The target is a DUF5622 domain-containing protein from Acidilobales, or possibly one domain of it: MGDRRNKVVFIFMGKGKGYLKVRLFRKRKEEDPDRVVVLGKVEKPLPGYQVIRLEELEAAVREKLEKA

The starting binder is an antibody Fv: VH: QVQLVQSGAEVKKPGASVKVSCKASGYTSTDYFLSWVRQAPGQGIEWMGWILPNLGLINYAQKVQGRVTMTTDRSTSTAYMDLRSLRSDDTAVYYCARRHTEYYDSSGYYIVTEVWGQGTTVTVSS VL: DVVMTQSPLSLPVTLGQPASISCRSSQSLLSSYGNTYLNWFQQRPGQSPRRLIYKVSNRDSGVPDRFSGSGSGTDFTLKISRVEAEDVGFYYCMQSFKAPYTFGGGTKVEIK

Folding the sequences together gives this model.
């Protein structure tokens, strides 16, 4: 079983760029590059999941996801 | 209906720290941004950052980066903002506010509620 | 950072007359998803801020219909169709398009 504190969120990458499906590991340190793990790219998020715009993210996380 | 109740006023000296609490009562949804802002006397409103408690995501305003820590305690529905190395220009009323995360699908659904705490006055003086 | 500029800074109005407040952003608040993240807040004397309008023109729950928002891109307007005594206070525009979220300098509405 996975860690119950692990969360999946969708990051909107911009028009025509779709979404990143991202897993968050809440117990890892904020600066840990593996705290935010890209699971894949999709054209639409799953219904009922949280969506966060790339522009709202802290800069280090945003820059990591832009390179994914 | 959710209400946000903040801790009481604080008087501090330069160099000290302050920790302001923000307790949610009533409905306890976890899918929300919890923001902290402040308003210096006679001034406008300055955003300090947000935390998304259920996901553990945080974004601090650069002006307070390194001096602020935002945390939550889900068991008590309480958020905390800890501001360190206080200066006289940190004198302000501090507010917590929450809004739901944007729910985005092909139907255009959007949850629109936003709630503010009553404010906590922090005075930093020699 | 996105700079939000409001005008006027002070707006004396007559009860029952319309009022209009302008807000301009230093960059477009239109997301590539098609939403424009411009909000309006009211702060009555001695009270915490209260959101009136989100996404340019959508009234928050419990906000009277005399408040309306409009605009696009970088230029936005809050209108009060008939000012009432309870509308006295400060009004702020705020962008939630990207962090850091920023507020306009505020507009003081008062009855003359």
């Amino acid at each position: 079983m996975g860690d119950r504190r692990n969360k999946v969120v969708f990051i909107f990458m911009g028009k025509g760029k779709g979404y990143l499906k991202v897993r968050l590991f809440r117990k890892r340190k904020e600066e840990d590059p593996d705290r935010v793990v890209v699971l894949g790219k999709v054209e639409k998020p799953l219904p009922g999941y949280q969506v966060i715009r790339l522009e709202e993210l802290e800069a280090a996380v945003r820059e990591k996801l832009e390179k994914a | 209906q959710v209400q946000l109740v903040q801790s009481g006023a604080e008087v501090k000296k330069p160099g000290a720290s302050v920790k302001v609490s923000c307790k949610a009562s009533g409905y306890t949804s976890t899918d929300y941004f919890l923001s902290w802002v402040r308003q210096a006397p006679g001034q406008g409103i300055e955003w300090m950052g947000w935390i998304l408690p259920n996901l553990g995501l945080i974004n601090y305003a650069q002006k307070v980066q390194g001096r602020v820590t935002m945390t939550t305690d889900r068991s008590t529905s309480t958020a905390y903002m800890d501001l360190r190395s206080l200066r006289s220009d940190d004198t302000a009323v501090y507010y917590c506010a929450r809004r739901h995360t944007e729910y985005y699908d092909s139907s255009g659904y959007y949850i629109v509620t936003e709630v503010w705490g009553q404010g906590t006055t922090v005075t930093v003086s020699s | 950072d996105v700079v939000m500029t409001q005008s006027p800074l002070s707006l004396p109005v007559t009860l029952g007359q319309p009022a209009s407040i302008s807000c301009r952003s230093s960059q477009s608040l239109l997301s590539s998803y098609g939403n424009t993240y411009l909000n309006w807040f009211q702060q009555r004397p001695g009270q915490s801020p209260r959101r009136l309008i989100y996404k340019v023109s959508n009234r928050d729950s419990g906000v009277p219909d005399r408040f309306s928002g409009s605009g696009s891109g970088t230029d936005f307007t809050l209108k009060i169709s008939r000012v009432e005594a309870e509308d006295v206070g400060f009004y702020y525009c705020m962008q939630s398009f990207k962090a850091p979220y920023t507020f306009g300098g505020g507009t003081k509405v008062e009855i003359k």

The site mixes nonpolar strand residues (target Val9, Leu24, Ile52), a stretch offering backbone hydrogen bonds (Gly48 to Val51) and a charged patch (Arg53, Glu55, Glu56). Numbering runs sequentially along each chain, following no antibody scheme. All structures, and all gains or losses in binding, are computed rather than measured.

## Design 1

Problem: The starting binder has no reliable pose. What happens with heavy L57V and Y103R plus light S32N and A99F?

Solution: This is a poorer predicted binder. It too lacks a reliable pose, so contacts cannot explain why.

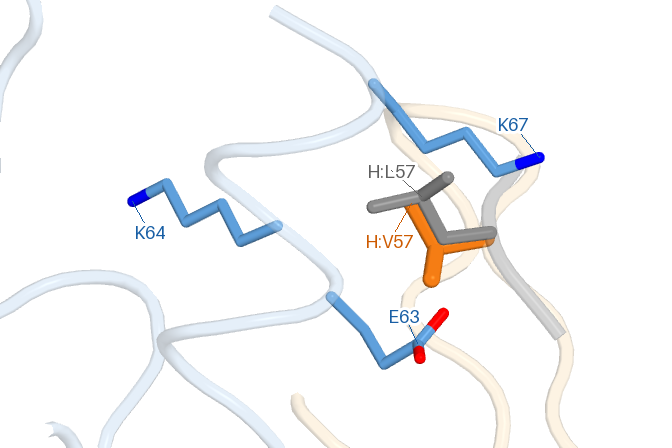
Heavy L57V near target Glu63, Lys64 and Lys67, with the old binder overlaid on the new pose (old side chain gray, new orange, target blue). These views use one predicted model apiece and draw its polar contacts as dashes; only those that persist from model to model count as bonds in the text.

## Design 2

Problem: How do heavy P53W and T101Q fare with light Y37G and Y101N?

Solution: They give a poorer predicted binder than the start, with its placement still uncertain.

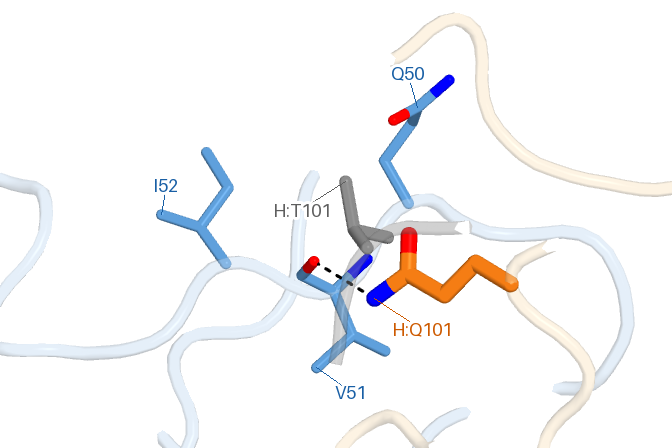
Heavy T101Q near target Gln50, Val51 and Ile52, with the old binder overlaid on the new pose.

## Design 3

Problem: What follows from heavy W50F, L57G and Y104F with light Y37K?

Solution: The start is the better predicted binder. Neither offers trustworthy contacts to compare.

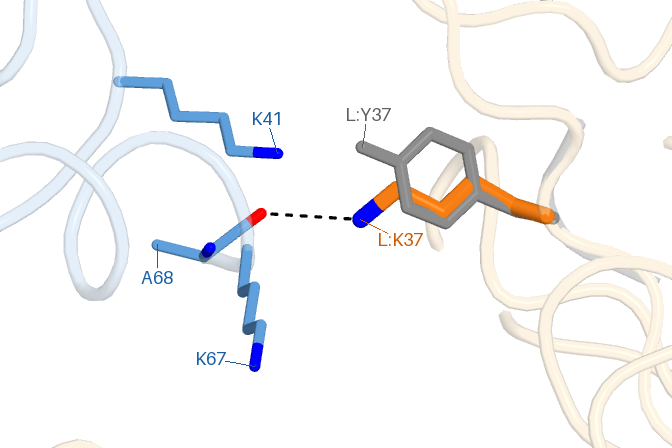
Light Y37K near target Lys41, Lys67 and Ala68, with the old binder overlaid on the new pose.

## Design 4

Problem: What do heavy L52I, N54S and Y103I do alongside light A99P?

Solution: The result is a poorer predicted binder, again without a settled pose.

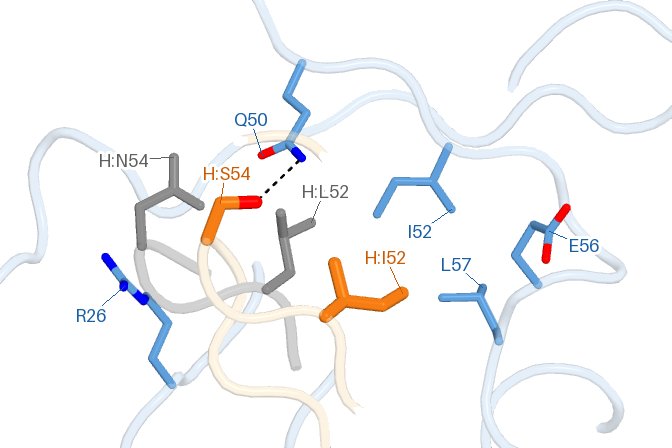
Heavy N54S and L52I near target Arg26, Gln50 and Ile52.

## Design 5

Problem: How about heavy L55I, L57G and Y103N with light S32D?

Solution: This is also a poorer predicted binder, and its docking is unresolved. The start remains the current lead.

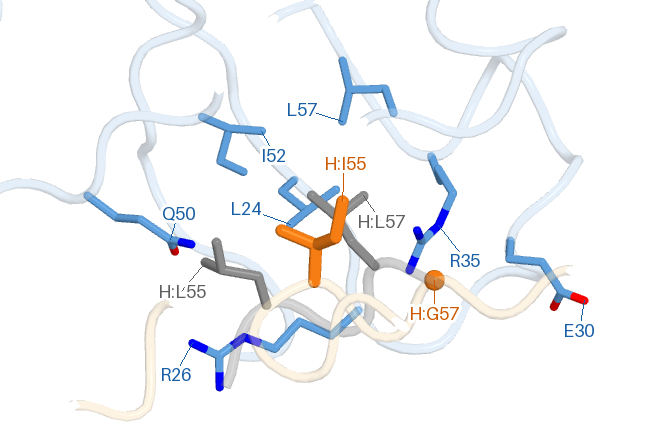
Heavy L55I and L57G near target Leu24, Arg26 and Leu57.

## Design 6

Problem: What comes of heavy D31E, Y103I and V112I with light S96L?

Solution: A far better predicted binder emerges, and all four mutations carry forward. There is now a defined pose. Heavy Glu31 rests against target Gln50, and heavy Ile103 lies along target Gly48, Tyr49 and Gln50. The backbone of light Leu96 hydrogen-bonds to target Arg53, while heavy Ile112 makes no lasting contact.

Compact isoleucine may fit this stretch better than tyrosine, but design 4 also contained Y103I, so the credit belongs to the combination.

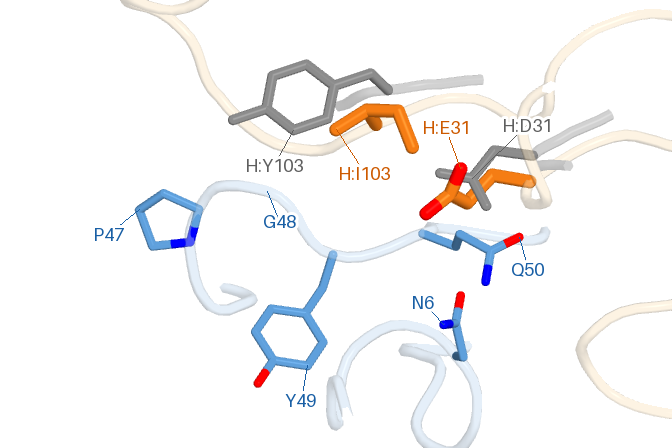
Heavy Y103I and D31E near target Gly48, Tyr49 and Gln50.

## Design 7

Problem: How does the current lead respond to heavy P53L, Y104R and D105G?

Solution: The variant is a far poorer predicted binder and loses its defined pose. In the lead, heavy Pro53 grazes target Arg26, and heavy Asp105 meets target Pro47. Heavy Tyr104 touches target Pro45 and Val51 while pairing backbones with Gly48 and Tyr49. Replacing its ring and adding a flexible glycine next door may loosen that pairing.

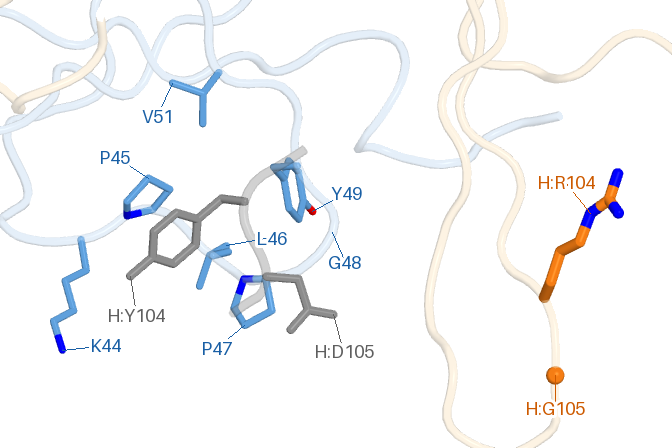
Heavy Y104R and D105G, overlaid on the earlier pose, near target Pro45, Pro47 and Tyr49.

## Design 8

Problem: What is the effect of heavy L55Y, I103S and Y104V with light A99L?

Solution: They make a much poorer predicted binder with no dependable pose. Heavy Leu55 normally sits against target Lys7, Val9 and Leu24, where tyrosine may be too bulky. Heavy 103 and 104 both lose packing surface, and light A99L might disturb the alanine's backbone bond to target Glu55.

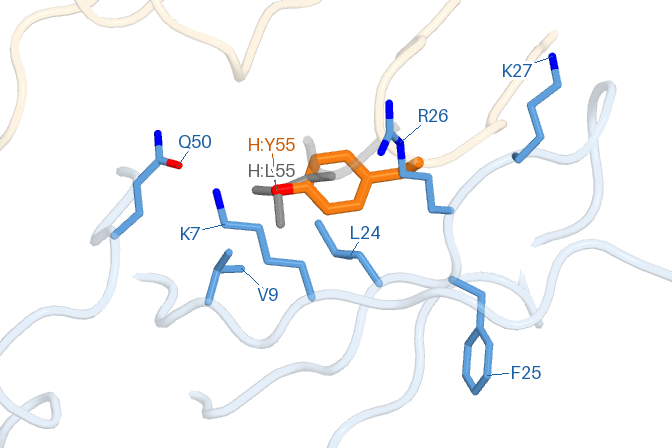
Heavy L55Y near target Lys7, Val9 and Leu24.

## Design 9

Problem: Where do heavy E31D and I103T with light L96S leave the design?

Solution: It is a far poorer predicted binder, no longer clearly placed. The replaced heavy residues both contacted target Gln50, and light Leu96 bonded to target Arg53. Of design 6's mutations only heavy V112I survives, and it appears insufficient here.

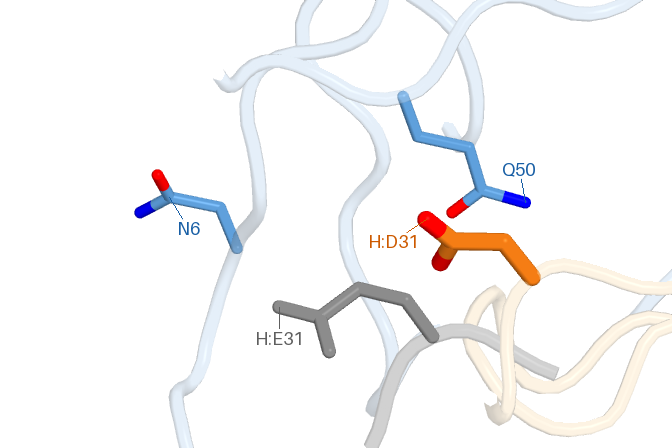
Heavy E31D near target Asn6 and Gln50.

## Design 10

Problem: What happens with heavy L52I plus light S31D and K98Q?

Solution: This is a better predicted binder and becomes the current lead. Heavy Leu52 only brushed target Ile52, whereas isoleucine, branching nearer the backbone, packs against it. Light 31 still grazes target Arg53, and light 98 still meets target Glu55.

Elsewhere, heavy Trp50 and Thr101 gain contact with target Glu56 and Ile52 respectively, and heavy Asn54 hydrogen-bonds to target Gln50. A snugger fit plausibly helps, though no mutation is tested alone.

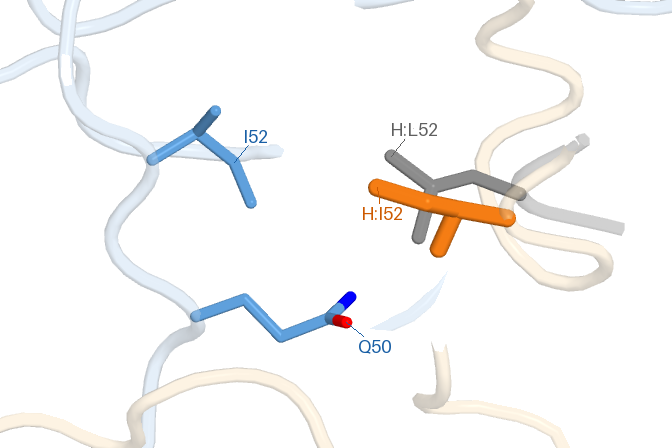
Heavy L52I near target Gln50 and Ile52.

## Design 11

Problem: How do heavy L34M, L57M and I111P fare with light L96F?

Solution: Together they yield a better predicted binder, and all are kept. Heavy Leu57 touched target Leu24, and the longer, flexible methionine also reaches target Leu57, perhaps filling this nonpolar patch better. Heavy 34 and 111 make no steady contact before or after, and light 96 keeps its backbone bond to target Arg53.

Heavy Ile58 and Tyr60 gain contacts with target Glu30, and heavy Leu55 trades target Leu24 for Asn6. Heavy Thr101 and Ile103 let go of target Ile52 and Tyr49 respectively.

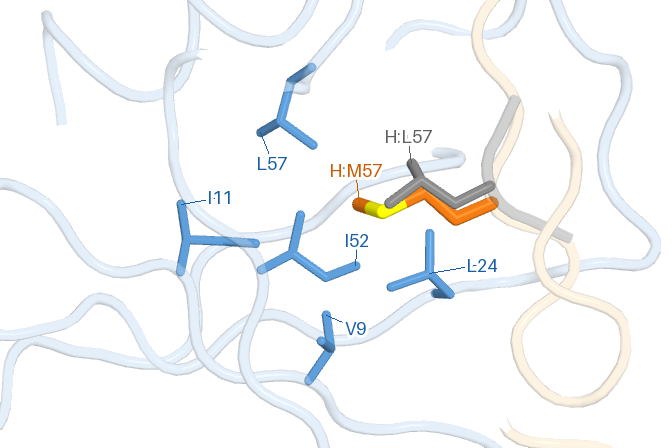
Heavy L57M near target Leu24 and Leu57.

## Design 12

Problem: What follows from heavy Y104A with light F97H and Y101I?

Solution: The design is a far poorer predicted binder, and its pose shifts. Heavy Ala104 keeps the backbone pairing but loses target Lys44. Light 97 gives up target Arg53 and Glu55 for a backbone bond to Arg62. Light Ile101, lacking a hydroxyl, loses the hydrogen bond to target Glu56. Heavy Asn54 also loses its bonds to target Arg5 and Asn6, suggesting that the disruption spreads.

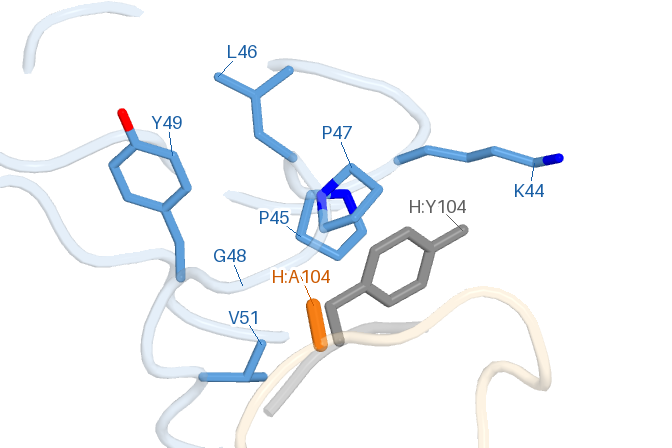
Heavy Y104A near target Lys44, Pro45 and Tyr49.

## Design 13

Problem: What about heavy E31Q and E102L with light F96Y and Q98Y?

Solution: The current lead is a much better predicted binder. All four positions keep their contacts, and heavy Leu102 even adds packing against target Val51, so local contacts do not explain the drop. It may reflect heavy Asn54 again losing target Arg5 and Asn6.

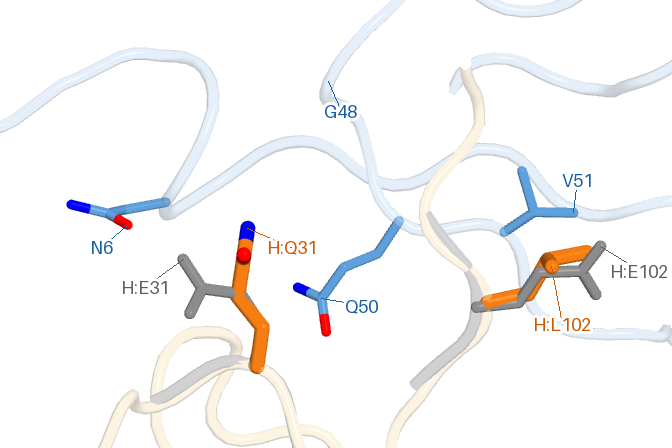
Heavy E102L and E31Q near target Gln50 and Val51.

## Design 14

Problem: What do heavy I52L, H100Y and I112V do alongside light F96Y?

Solution: They produce a far poorer predicted binder. Heavy 52 still touches target Ile52, light 96 still bonds to target Arg53, and heavy 100 and 112 still lack steady contacts. The cost may be indirect, since heavy Asn54 loses target Gln50, heavy Ile58 loses target Glu30, and light Phe97 loses target Glu55.

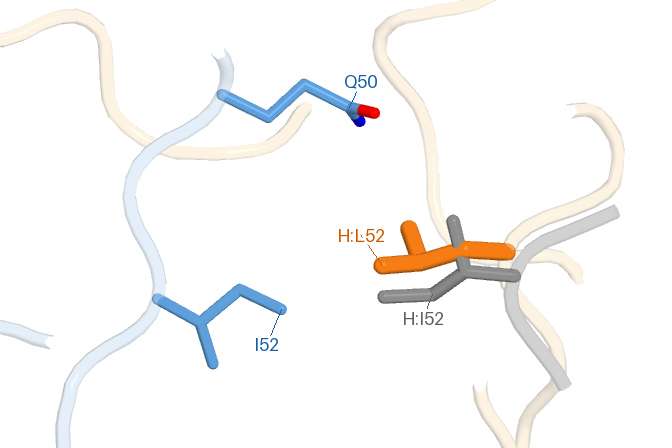
Heavy I52L near target Gln50 and Ile52.

## Design 15

Problem: How does the current lead respond to heavy I52L, I58L and N59E with light Y33T?

Solution: A far poorer predicted binder results, without a reliable pose. In the lead, heavy Ile52 and Ile58 meet target Ile52 and Glu30. Heavy Asn59 bonds to the backbone of target Glu56 and touches Glu58, so a glutamate there could be repelled. Threonine probably cannot match light Tyr33's reach over target Phe12 and Lys15.

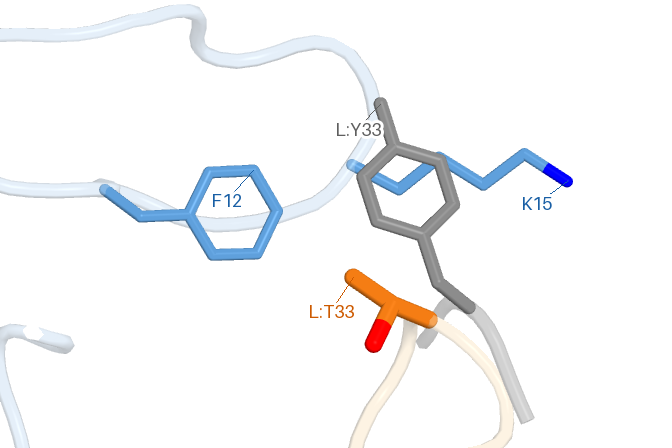
Light Y33T, overlaid on the earlier pose, near target Phe12 and Lys15.

## Design 16

Problem: What comes of heavy F33L and I103R with light D31N and S32G?

Solution: This is a much poorer predicted binder with uncertain placement. Long, charged arginine may fit badly where heavy Ile103 meets target Gly48 and Gln50, and glycine lacks the hydroxyl that light Ser32 offers the backbone of target Lys15. Heavy Phe33 and light Asp31 had only glancing contacts.

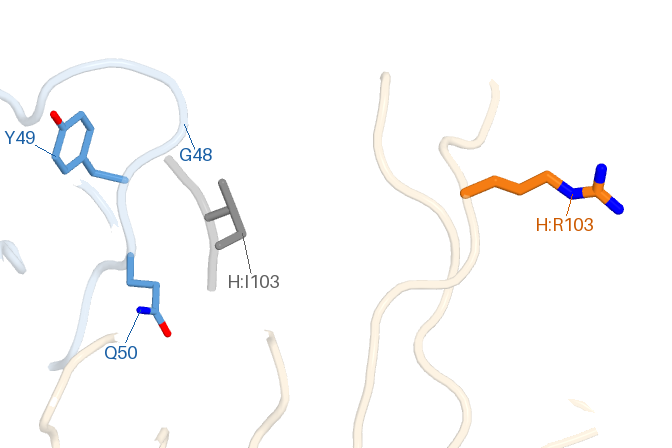
Heavy I103R, overlaid on the earlier pose, near target Gly48, Tyr49 and Gln50.

## Design 17

Problem: What is the effect of heavy I52T, N54F and Y104H?

Solution: The variant is a far poorer predicted binder. The smaller heavy Thr52 only skims target Ile52. Heavy Phe54 touches target Lys7 and keeps its backbone bond to Arg26, but cannot make asparagine's bonds to Arg5, Asn6 and Gln50. Heavy His104 leaves target Lys44, Pro45 and the backbone pairing for Phe12, Tyr19 and Val51. The new contacts apparently do not compensate.

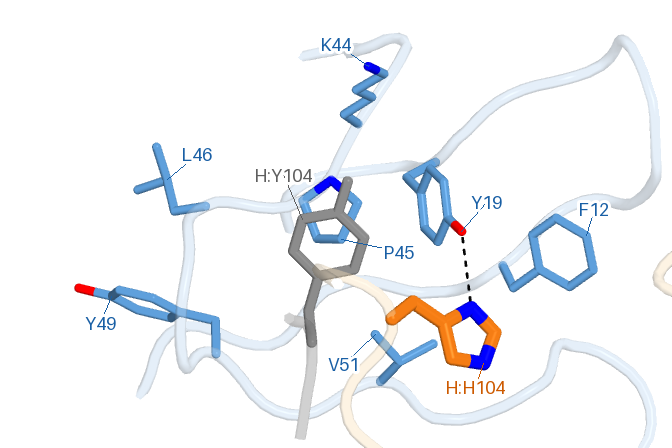
Heavy Y104H near target Phe12, Tyr19 and Pro45.

## Design 18

Problem: How do heavy E31Y and L55D fare with light F96Q?

Solution: They give a far poorer predicted binder with no settled pose. Heavy Leu55 lies against target Asn6, Lys7 and Val9, where burying aspartate may be costly despite the lysine. Heavy Glu31's contact with target Gln50 and light Phe96's backbone bond to target Arg53 may also suffer.

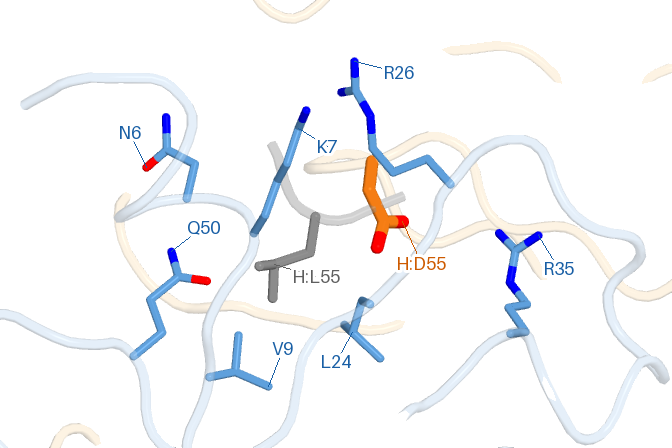
Heavy L55D near target Asn6, Lys7 and Val9.

## What the predictions favor

The best predicted binder overall is design 11: VH: QVQLVQSGAEVKKPGASVKVSCKASGYTSTEYFMSWVRQAPGQGIEWMGWIIPNLGMINYAQKVQGRVTMTTDRSTSTAYMDLRSLRSDDTAVYYCARRHTEIYDSSGYYPITEVWGQGTTVTVSS VL: DVVMTQSPLSLPVTLGQPASISCRSSQSLLDSYGNTYLNWFQQRPGQSPRRLIYKVSNRDSGVPDRFSGSGSGTDFTLKISRVEAEDVGFYYCMQFFQAPYTFGGGTKVEIK

It is a far better predicted binder than the start, and carries heavy D31E, L34M, L52I, L57M, Y103I, I111P and V112I with light S31D, S96F and K98Q.

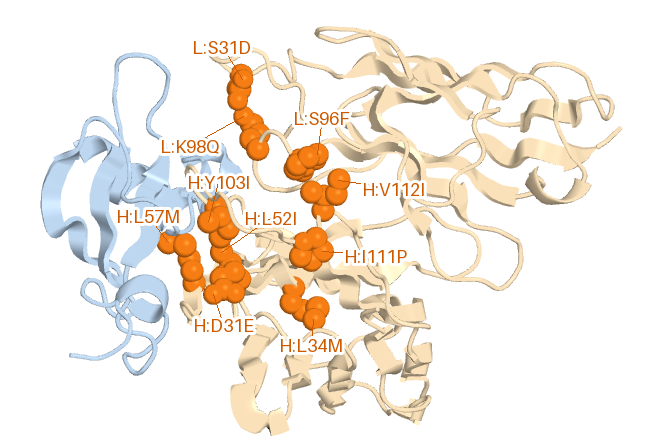
The final complex, with the target pale blue, the binder pale orange and side chains differing from the start as orange spheres.

Because the mutations come in groups, preferences at single positions are inferences. The predictions favor medium-sized nonpolar side chains at heavy 52, 55 and 57, facing target Ile52, Val9 and Leu24, with a small hydrogen-bonding asparagine at heavy 54. They favor heavy Ile103 and Tyr104 on a loop that pairs backbones with target Gly48, Tyr49 and Val51.

At the charged patch, heavy Arg99 forms a salt bridge with target Glu56, light Tyr101 and Tyr37 hydrogen-bond to target Glu56 and Arg53 respectively, and light 96, 97 and 99 add backbone bonds. Light Ser32 and Tyr33 cover target Lys15.

The predictions argue against charges at heavy 55 or 103, an acid at heavy 59, and removing the interface tyrosines. Even conservative changes deserve caution when they cost heavy Asn54 its hydrogen bonds.